# Minibinder design review: phage gp6-like head-tail connector protein

The target is a phage gp6-like head-tail connector protein.

Target sequence: MSVISIQTAMQHLLAEQEDRELVQNLLDAAEESAAQYMQRRIYADQAALDAAVALVPAAISSTRIRYEQAVAAAQTIEDLDDRNGARERAAKALADSRNALAMEASGIVINKAIQAACLLILGHLFANREDVSTGITVVELPMGSRHFLQPYRTGLGV

Starting binder: MSLKEEIIKQIKEGRPMQALLLMAFGEEKYGPLSKEEAEEVLQAMKEDGFPEYVRYARVLLDQ

A model of the two together, with the target as the first chain:
């Protein structure tokens, strides 16, 4: 699901209703690209941001507990290769969870600059949809979108 | 900058969630907090008006 309405996206692209499902998928990808660039979750309004942030403290605690339990379970494995594999999976799950929590904690309410960036990315993805379907070309994010997003990037690492 | 100093900075700048993230996961980057440092961090949370987050800080700091 997207923060930007599908109607706004369709108007931006001058897309036909037959493309609605495709446009929704590309809009979701555009918003995720913008969020990953900023390292911040994008919310529709302050109420949505506040609700999500309110859950973060408990999620931090449960994430640490879940990791500790996974490591303890891995230590009971006798086979060295299986034990190391279990530890690697636990570390990856922790890293993924830490990044998601950091992005939620540094969430941002969408504004006109972020919306403009998402729509530029969407336009780029939509224009190149034929090339992507063939698997020939991977297209980088447009430089204009980075310009709109750069001021909102957090200084904290993941 | 030490882990304690970074956490207190986040608290004083009004970012208690970033402070909690550092309490939970910052040891890898900055090294562990001492018991005395943990008490200082907890006191900073209380003094800077984030009482609703103190219970989470206690758990994360083993206080």
């Amino acid at each position: 699901m997207s923060v930007i309405s599908i109607q706004t996206a369709m108007q931006h692209l001058l897309a036909e209703q037959e493309d609605r499902e495709l446009v929704q998928n590309l809009l979701d990808a555009a918003e995720e690209s913008a969020a990953q660039y900023m390292q911040r979750r994008i919310y529709a309004d302050q109420a949505a941001l506040d609700a999500a942030v309110a859950l973060v403290p408990a999620a931090i605690s449960s994430t640490r507990i879940r990791y500790e339990q996974a490591v303890a379970a891995a230590q009971t494995i006798e086979d060295l290769d299986d034990r190391n594999g279990a530890r690697e999976r636990a570390a990856k799950a922790l890293a993924d969870s830490r990044n998601a929590l950091a992005m939620e904690a540094s969430g941002i309410v969408i504004n006109k600059a972020i919306q403009a960036a998402c729509l530029l990315i969407l336009g780029h993805l939509f224009a190149n949809r034929e090339d992507v379907s063939t698997g020939i070309t991977v297209v980088e994010l447009p430089m204009g979108s980075r310009h709109f997003l750069q001021p909102y990037r957090t200084g904290l690492g993941v | 900058m030490s882990l304690k100093e970074e956490i207190i900075k986040q608290i004083k700048e009004g970012r208690p969630m970033q402070a909690l993230l550092l309490m939970a996961f910052g040891e890898e980057k900055y090294g562990p907090l001492s018991k005395e440092e943990a008490e200082e961090v907890l006191q900073a949370m209380k003094e800077d008006g984030f009482p609703e987050y103190v219970r989470y800080a206690r758990v994360l700091l083993d206080q």

All structures and binding effects described here come from computation, not from experiment.

## 1. Q18M

Binder Q18, on helix 2, hydrogen-bonds to target S106. Replacing it with methionine is predicted to be harmful, and the starting design remains the running best. The variant has no reliable bound model. Methionine lacks glutamine's amide, and with the present neighbours nothing seems to make up for the lost bond.

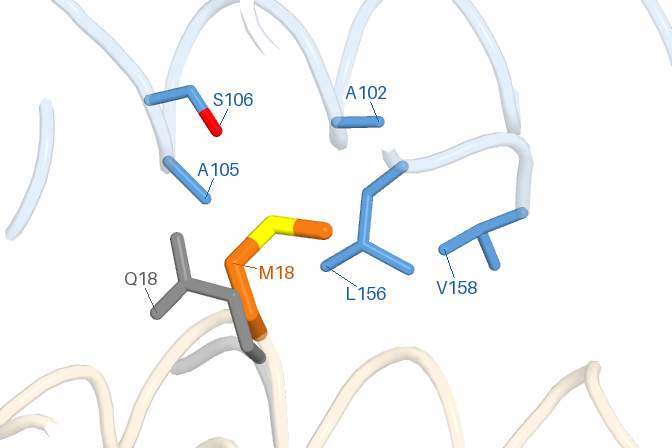
Q18M near target A102, A105 and S106, with the old side chain gray, the new one orange and target residues blue. Only one of the repeated predictions is pictured each time, with dashes for its possible hydrogen bonds; the discussion ignores those that don't recur across predictions.

## 2. Y53H

On helix 4, binder Y53 rests against target P57. With histidine there, the modelled interaction gets much weaker, so tyrosine stays. No convincing complex forms. Aromatic rings stack well on proline, and the smaller, more polar histidine probably covers it less well.

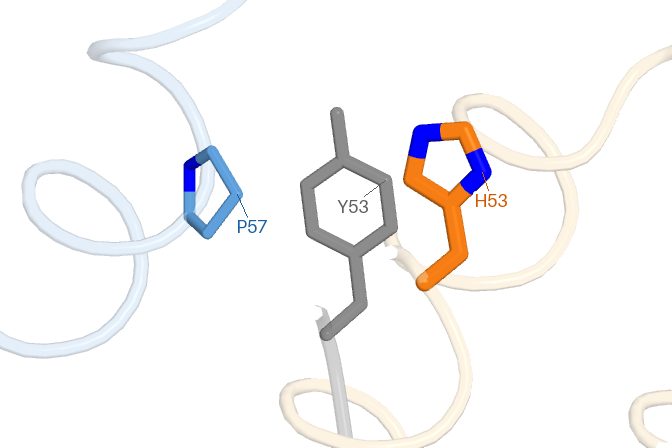
Y53H beside target P57.

## 3. F25D + L60A + D62E

Binder F25 lies against target I60, T63, L94 and R98. Binder L60 contacts target I60 and makes a backbone hydrogen bond with R64, which the binder's loop residue D62 only grazes.

The set is expected to hurt badly and is dropped. Its placement is uncertain. Removing two hydrophobic contacts around target I60 is a plausible cause, though the mutations cannot be judged separately.

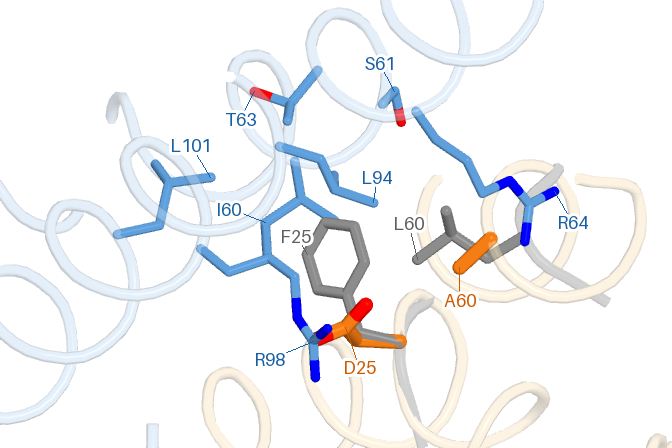
F25D and L60A laid onto the earlier pose, near target I60, R64, L94 and R98.

## 4. L20Y + A24L + L60Y

Binder L20 touches target P57, while binder A24 just reaches target I60 and R64, the same pair that binder L60 engages. The combination is predicted to be harmless but no real gain, leaving the running best unchanged.

The binder adopts a different pose: Y20 meets target V53, L24 meets target I60 and Y60 meets target P57. The bulkier side chains apparently trade one hydrophobic fit for a comparable one.

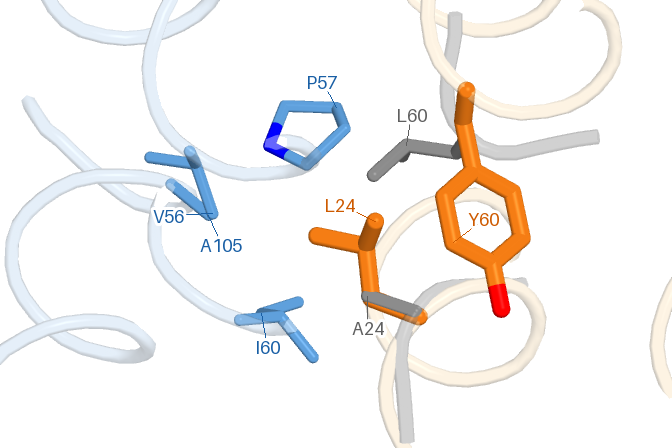
L60Y and A24L near target V56, P57 and I60, with the old binder laid onto the new pose.

## 5. L20F + E28P + Y56K

Binder L20 and Y56 both contact target P57, with Y56 also reaching A58. Binder E28 forms a salt bridge with target R98.

Predicted binding weakens sharply, and none of the mutations is kept. No dependable pose emerges. Proline removes the salt bridge and may distort helix 2, while lysine takes a ring away from target P57; either could be responsible.

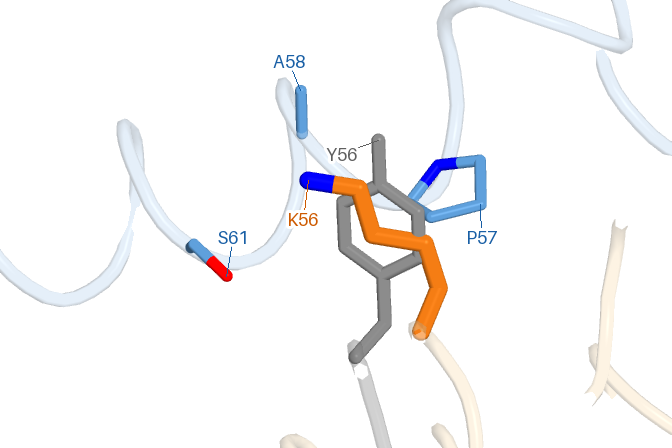
Y56K beside target P57, A58 and S61.

## 6. L60K

This round changes only binder L60, the helix 4 contact with target I60 and R64. Lysine is predicted to be very harmful and is discarded. The binder cannot be placed with confidence, perhaps because a positive charge replaces a hydrophobic group next to the target's positive R64.

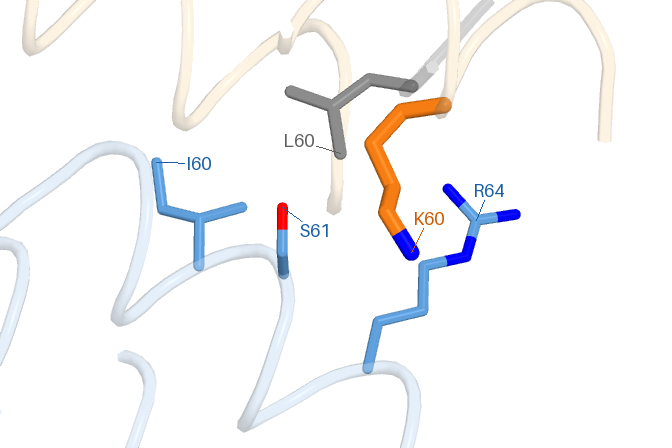
L60K near target I60, S61 and R64.

## 7. Q10E + L21F + F25R

Binder Q10, on helix 1, has no lasting target contact. Binder L21 sits against target I60 and A102, and binder F25 against target I60, T63, L94 and R98.

The modelled interaction gets far weaker, so the starting design stands. The bound arrangement is unresolved. Arginine at 25 is a suspect, since it brings positive charge toward target R98, but the other mutations may contribute.

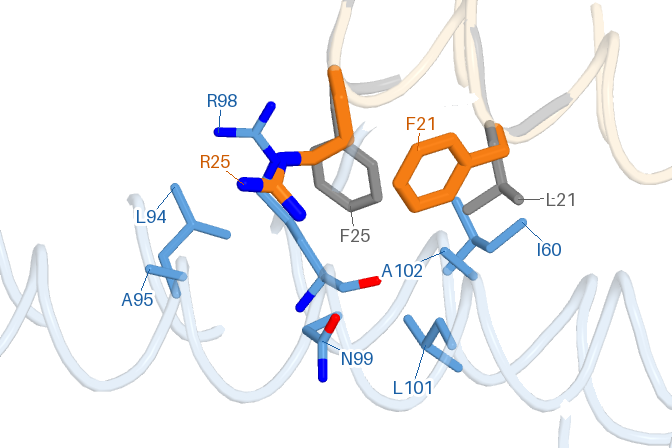
F25R and L21F laid onto the earlier pose, near target I60, L94, R98 and A102.

## 8. L21A + F25W + E28I

These helix 2 positions share one stretch of the target. Binder L21 and F25 both touch target I60, while binder F25 and E28 both engage target R98.

Changing all three is expected to hurt greatly, and they revert. There is no trustworthy complex to inspect. Alanine may leave a gap, tryptophan may crowd its site, and isoleucine cannot form the salt bridge.

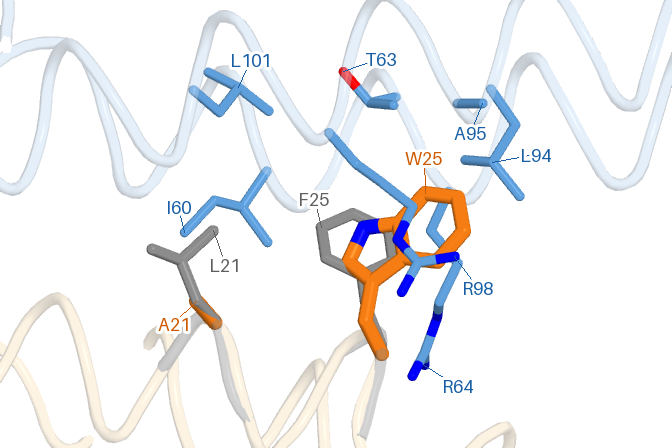
F25W and L21A laid onto the earlier pose, near target I60, T63, L94 and R98.

## 9. M17E

Binder M17, on helix 2, contacts target V53, V56, P57 and A105. Glutamate is predicted to be helpful, and M17E becomes the running best.

E17 keeps contact with the target's two valines, and binder Q18 gains a hydrogen bond to the backbone of target A102. A charged residue is an odd match for valines, so the benefit may come indirectly, through that new bond.

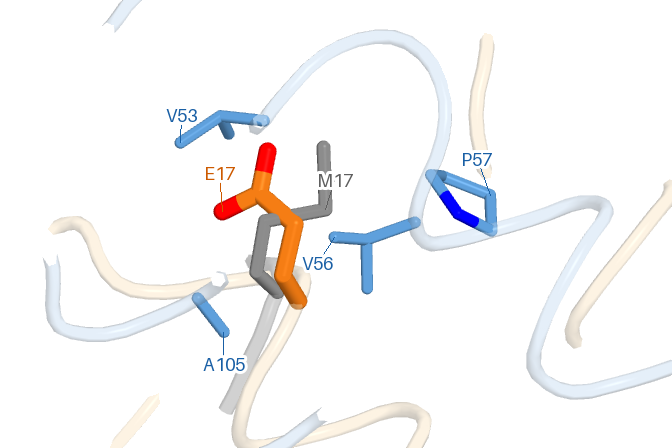
M17E near target V53, V56, P57 and A105.

## 10. L21F

In the running best, binder L21 nestles against target I60, L101 and A102. Phenylalanine makes the modelled interaction much weaker and is not carried forward. No well-defined pose results. The ring suits a hydrophobic patch chemically, so the trouble may be its fit alongside the current binder neighbours.

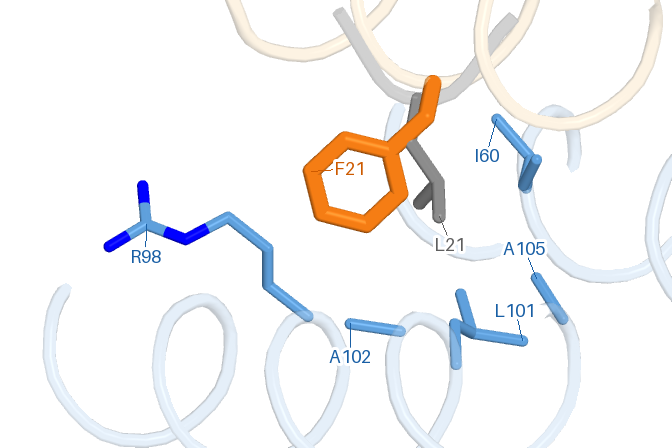
L21F near target I60, L101 and A102.

## 11. L21Y

Tyrosine now replaces binder L21 at the same patch of target I60, L101 and A102. The mutation is expected to hurt severely, and leucine remains. The model gives no credible complex. Tyrosine may share phenylalanine's fitting problem in this background, and it also brings a hydroxyl to a nonpolar surface.

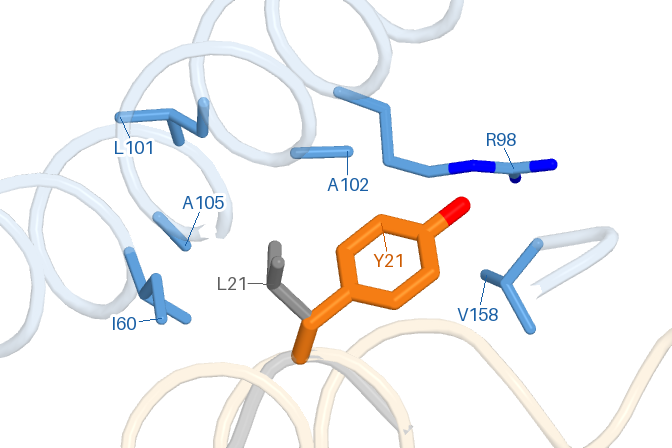
L21Y laid onto the earlier pose, near target I60, L101 and A102.

## 12. E17L + F25H + E37D

Binder E17 touches target V53 and V56, and binder F25 now spans target I60, T63, R64, L94 and R98. Binder E37, on helix 3, has no consistent target partner.

Together the mutations are predicted to be very harmful, so the M17E design holds. Where the variant would bind is unclear. Histidine may be too polar for the broad contact at 25, although its effect is not isolated.

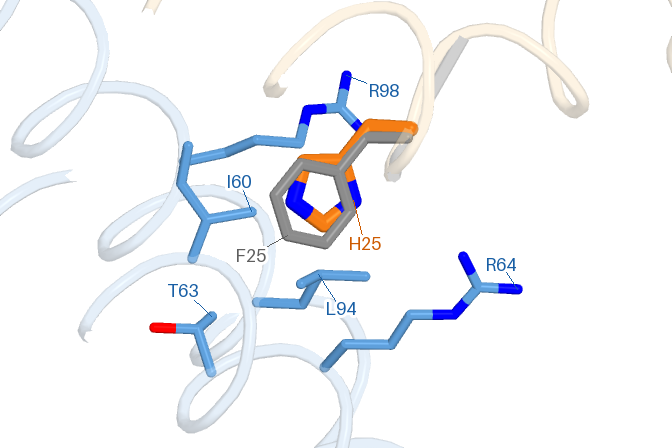
F25H laid onto the earlier pose, near target I60, T63, R64, L94 and R98.

## 13. E17W + Q18M + L21F

Binder E17 contacts target V53 and V56. Binder Q18 hydrogen-bonds to target S106 and the A102 backbone, and binder L21 touches target I60, L101 and A102.

The modelled interaction gets much stronger, and all three mutations enter the running best.

W17 covers target V53, V56 and A105 and hydrogen-bonds to the A105 backbone. M18 lies against target A105 and L156, while F21 leaves target I60 and meets R98, L101 and A102. Elsewhere, binder E6 gains contact with target L156, and binder L60 moves from target I60 to rest against R64. Binder F25 loses target L94, and binder Y56 loses target A58.

Q18M and L21F were each predicted to be harmful alone, so context matters. The three side chains probably form a joint hydrophobic surface that outweighs glutamine's lost bonds, but no single mutation can take the credit.

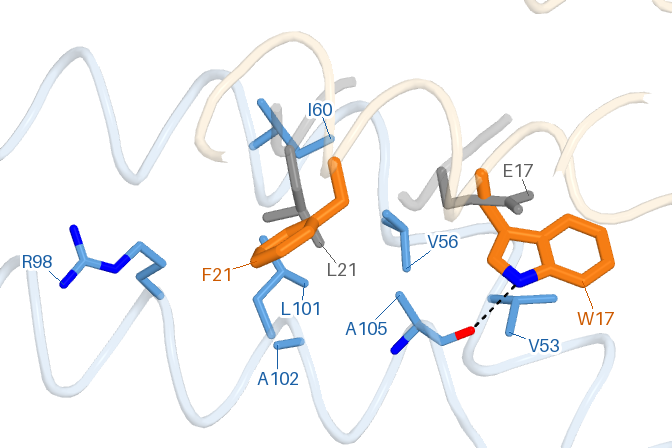
L21F and E17W near target V53, V56, R98, L101, A102 and A105.

## 14. W17Y

Binder W17 contacts target V53, V56 and A105 and hydrogen-bonds to the A105 backbone. Tyrosine is expected to hurt considerably, so tryptophan is retained. The variant finds no convincing pose. Next to binder M18 and F21, the indole's breadth and NH group may matter more than aromatic character alone.

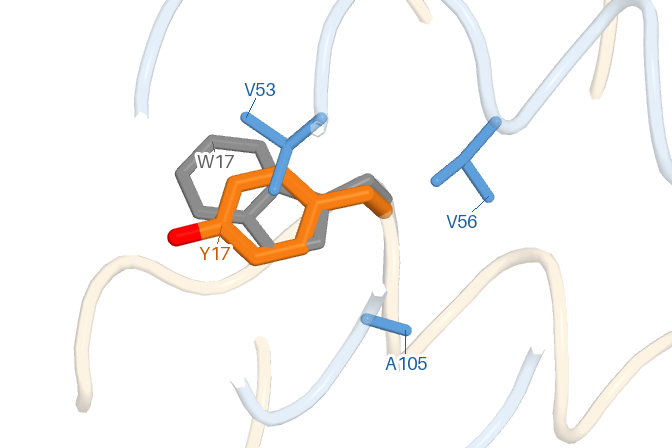
W17Y near target V53, V56 and A105.

## 15. F21K

Binder F21 presses against target R98, L101 and A102. Swapping it for lysine is predicted to be highly harmful, and the running best is unchanged. No reliable complex is obtained. Lysine likely loses hydrophobic contact while putting a like charge beside target R98.

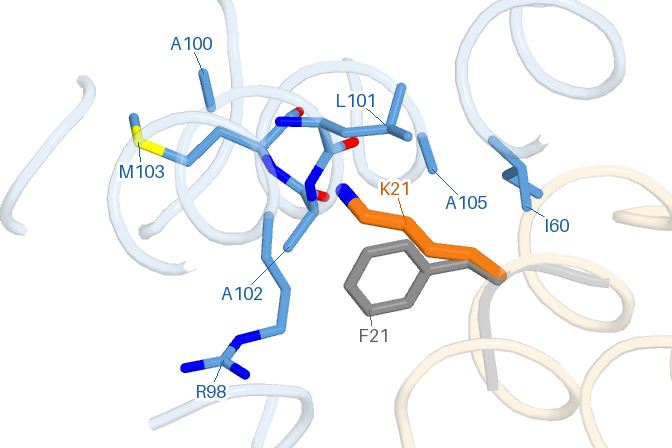
F21K laid onto the earlier pose, near target R98, L101 and A102.

## 16. L20F + Y56I + L60M

Binder L20 and Y56 both touch target P57, and binder L60 leans on target R64. The modelled interaction gets far weaker, and the set is rejected. Its pose is undetermined. All three replacements are hydrophobic, which suggests that shape matters here, though the responsible position is unknown.

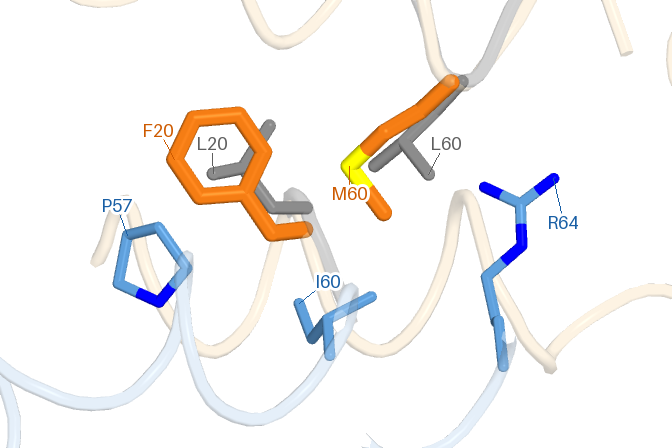
L60M and L20F laid onto the earlier pose, near target P57, I60 and R64.

## 17. Q10K + K29R + Y56F

Binder Q10 brushes target L156, binder K29 hydrogen-bonds to the backbone of target G155, and binder Y56 contacts target P57. These mutations are expected to hurt substantially and are not adopted. The model cannot settle on a bound position. Two of the changes are conservative, and the contacts do not explain so large a loss.

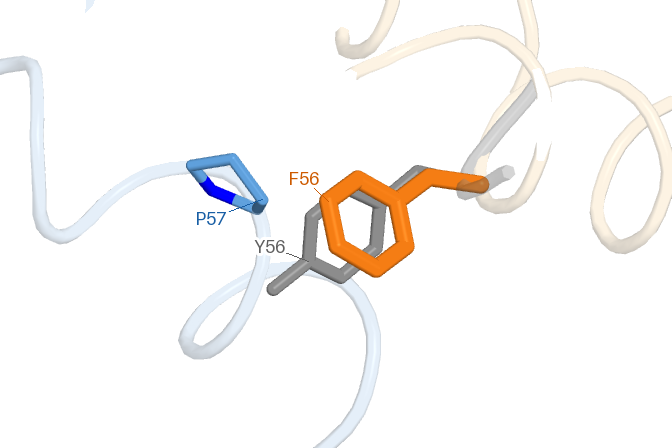
Y56F laid onto the earlier pose, beside target P57.

## 18. L20S + A24I + E28V

Binder L20 contacts target P57, binder A24 lightly touches target I60 and R64, and binder E28 pairs with target R98. Predicted binding falls steeply, so the running best stays. No clear pose remains. Serine offers little hydrophobic surface, valine removes the salt bridge, and the two β-branched residues may destabilize helix 2.

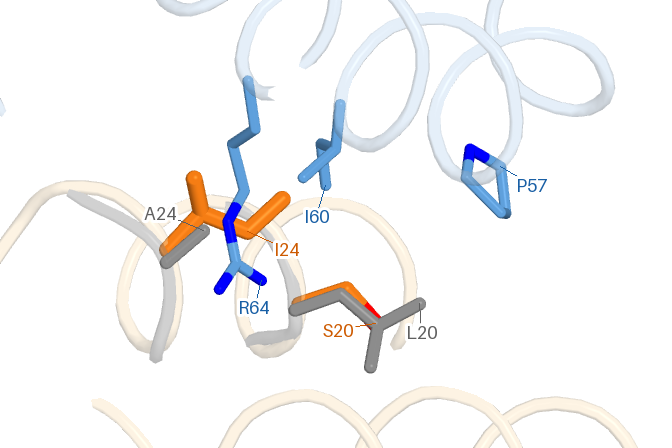
A24I and L20S laid onto the earlier pose, near target P57, I60 and R64.

## The final design and what the target favors

The best design comes from round 13 and differs from the start by M17W + Q18M + L21F. Its interface is modelled with confidence, and it is predicted to bind far better than the starting binder.

Final binder: MSLKEEIIKQIKEGRPWMALFLMAFGEEKYGPLSKEEAEEVLQAMKEDGFPEYVRYARVLLDQ

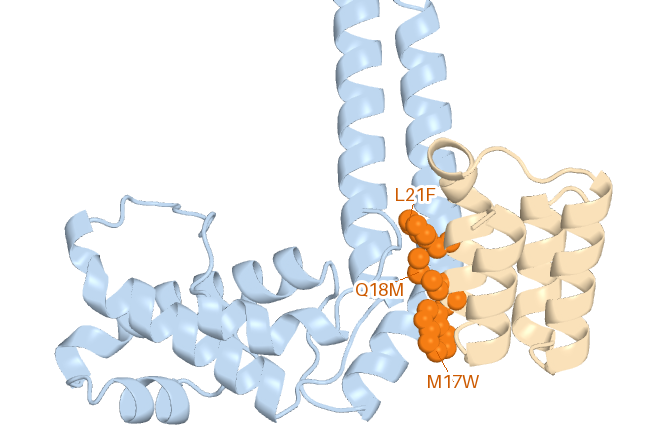
The final complex, with the target pale blue, the binder pale orange and side chains that differ from the start shown as orange spheres.

The predictions favor a largely hydrophobic face on binder helix 2. Binder W17 covers target V53, V56 and A105, binder M18 reaches target A105 and L156, and binder F21 meets target R98, L101 and A102. These three are best kept together, since M18 and F21 are predicted to help only as part of that set.

Around target P57, the models favor tyrosine at binder 53, supported by binder L20 and Y56. Binder F25 covers target I60, T63, R64 and R98, and binder L60 adds an uncharged contact with R64. Binder E28 pairs with target R98, and binder K29 bonds to the target G155 backbone. Support for binder positions 20, 25, 28, 29 and 56 is less direct, because they were only mutated in combinations.

The predictions argue against lysine at binder 21 or 60, both near target arginines, and against the ring swaps W17Y and Y53H. Tyrosine at binder 21 is also disfavored where tested. On this surface, the models appear to reward side chains that fit with their neighbours, and hydrophobicity alone is not enough.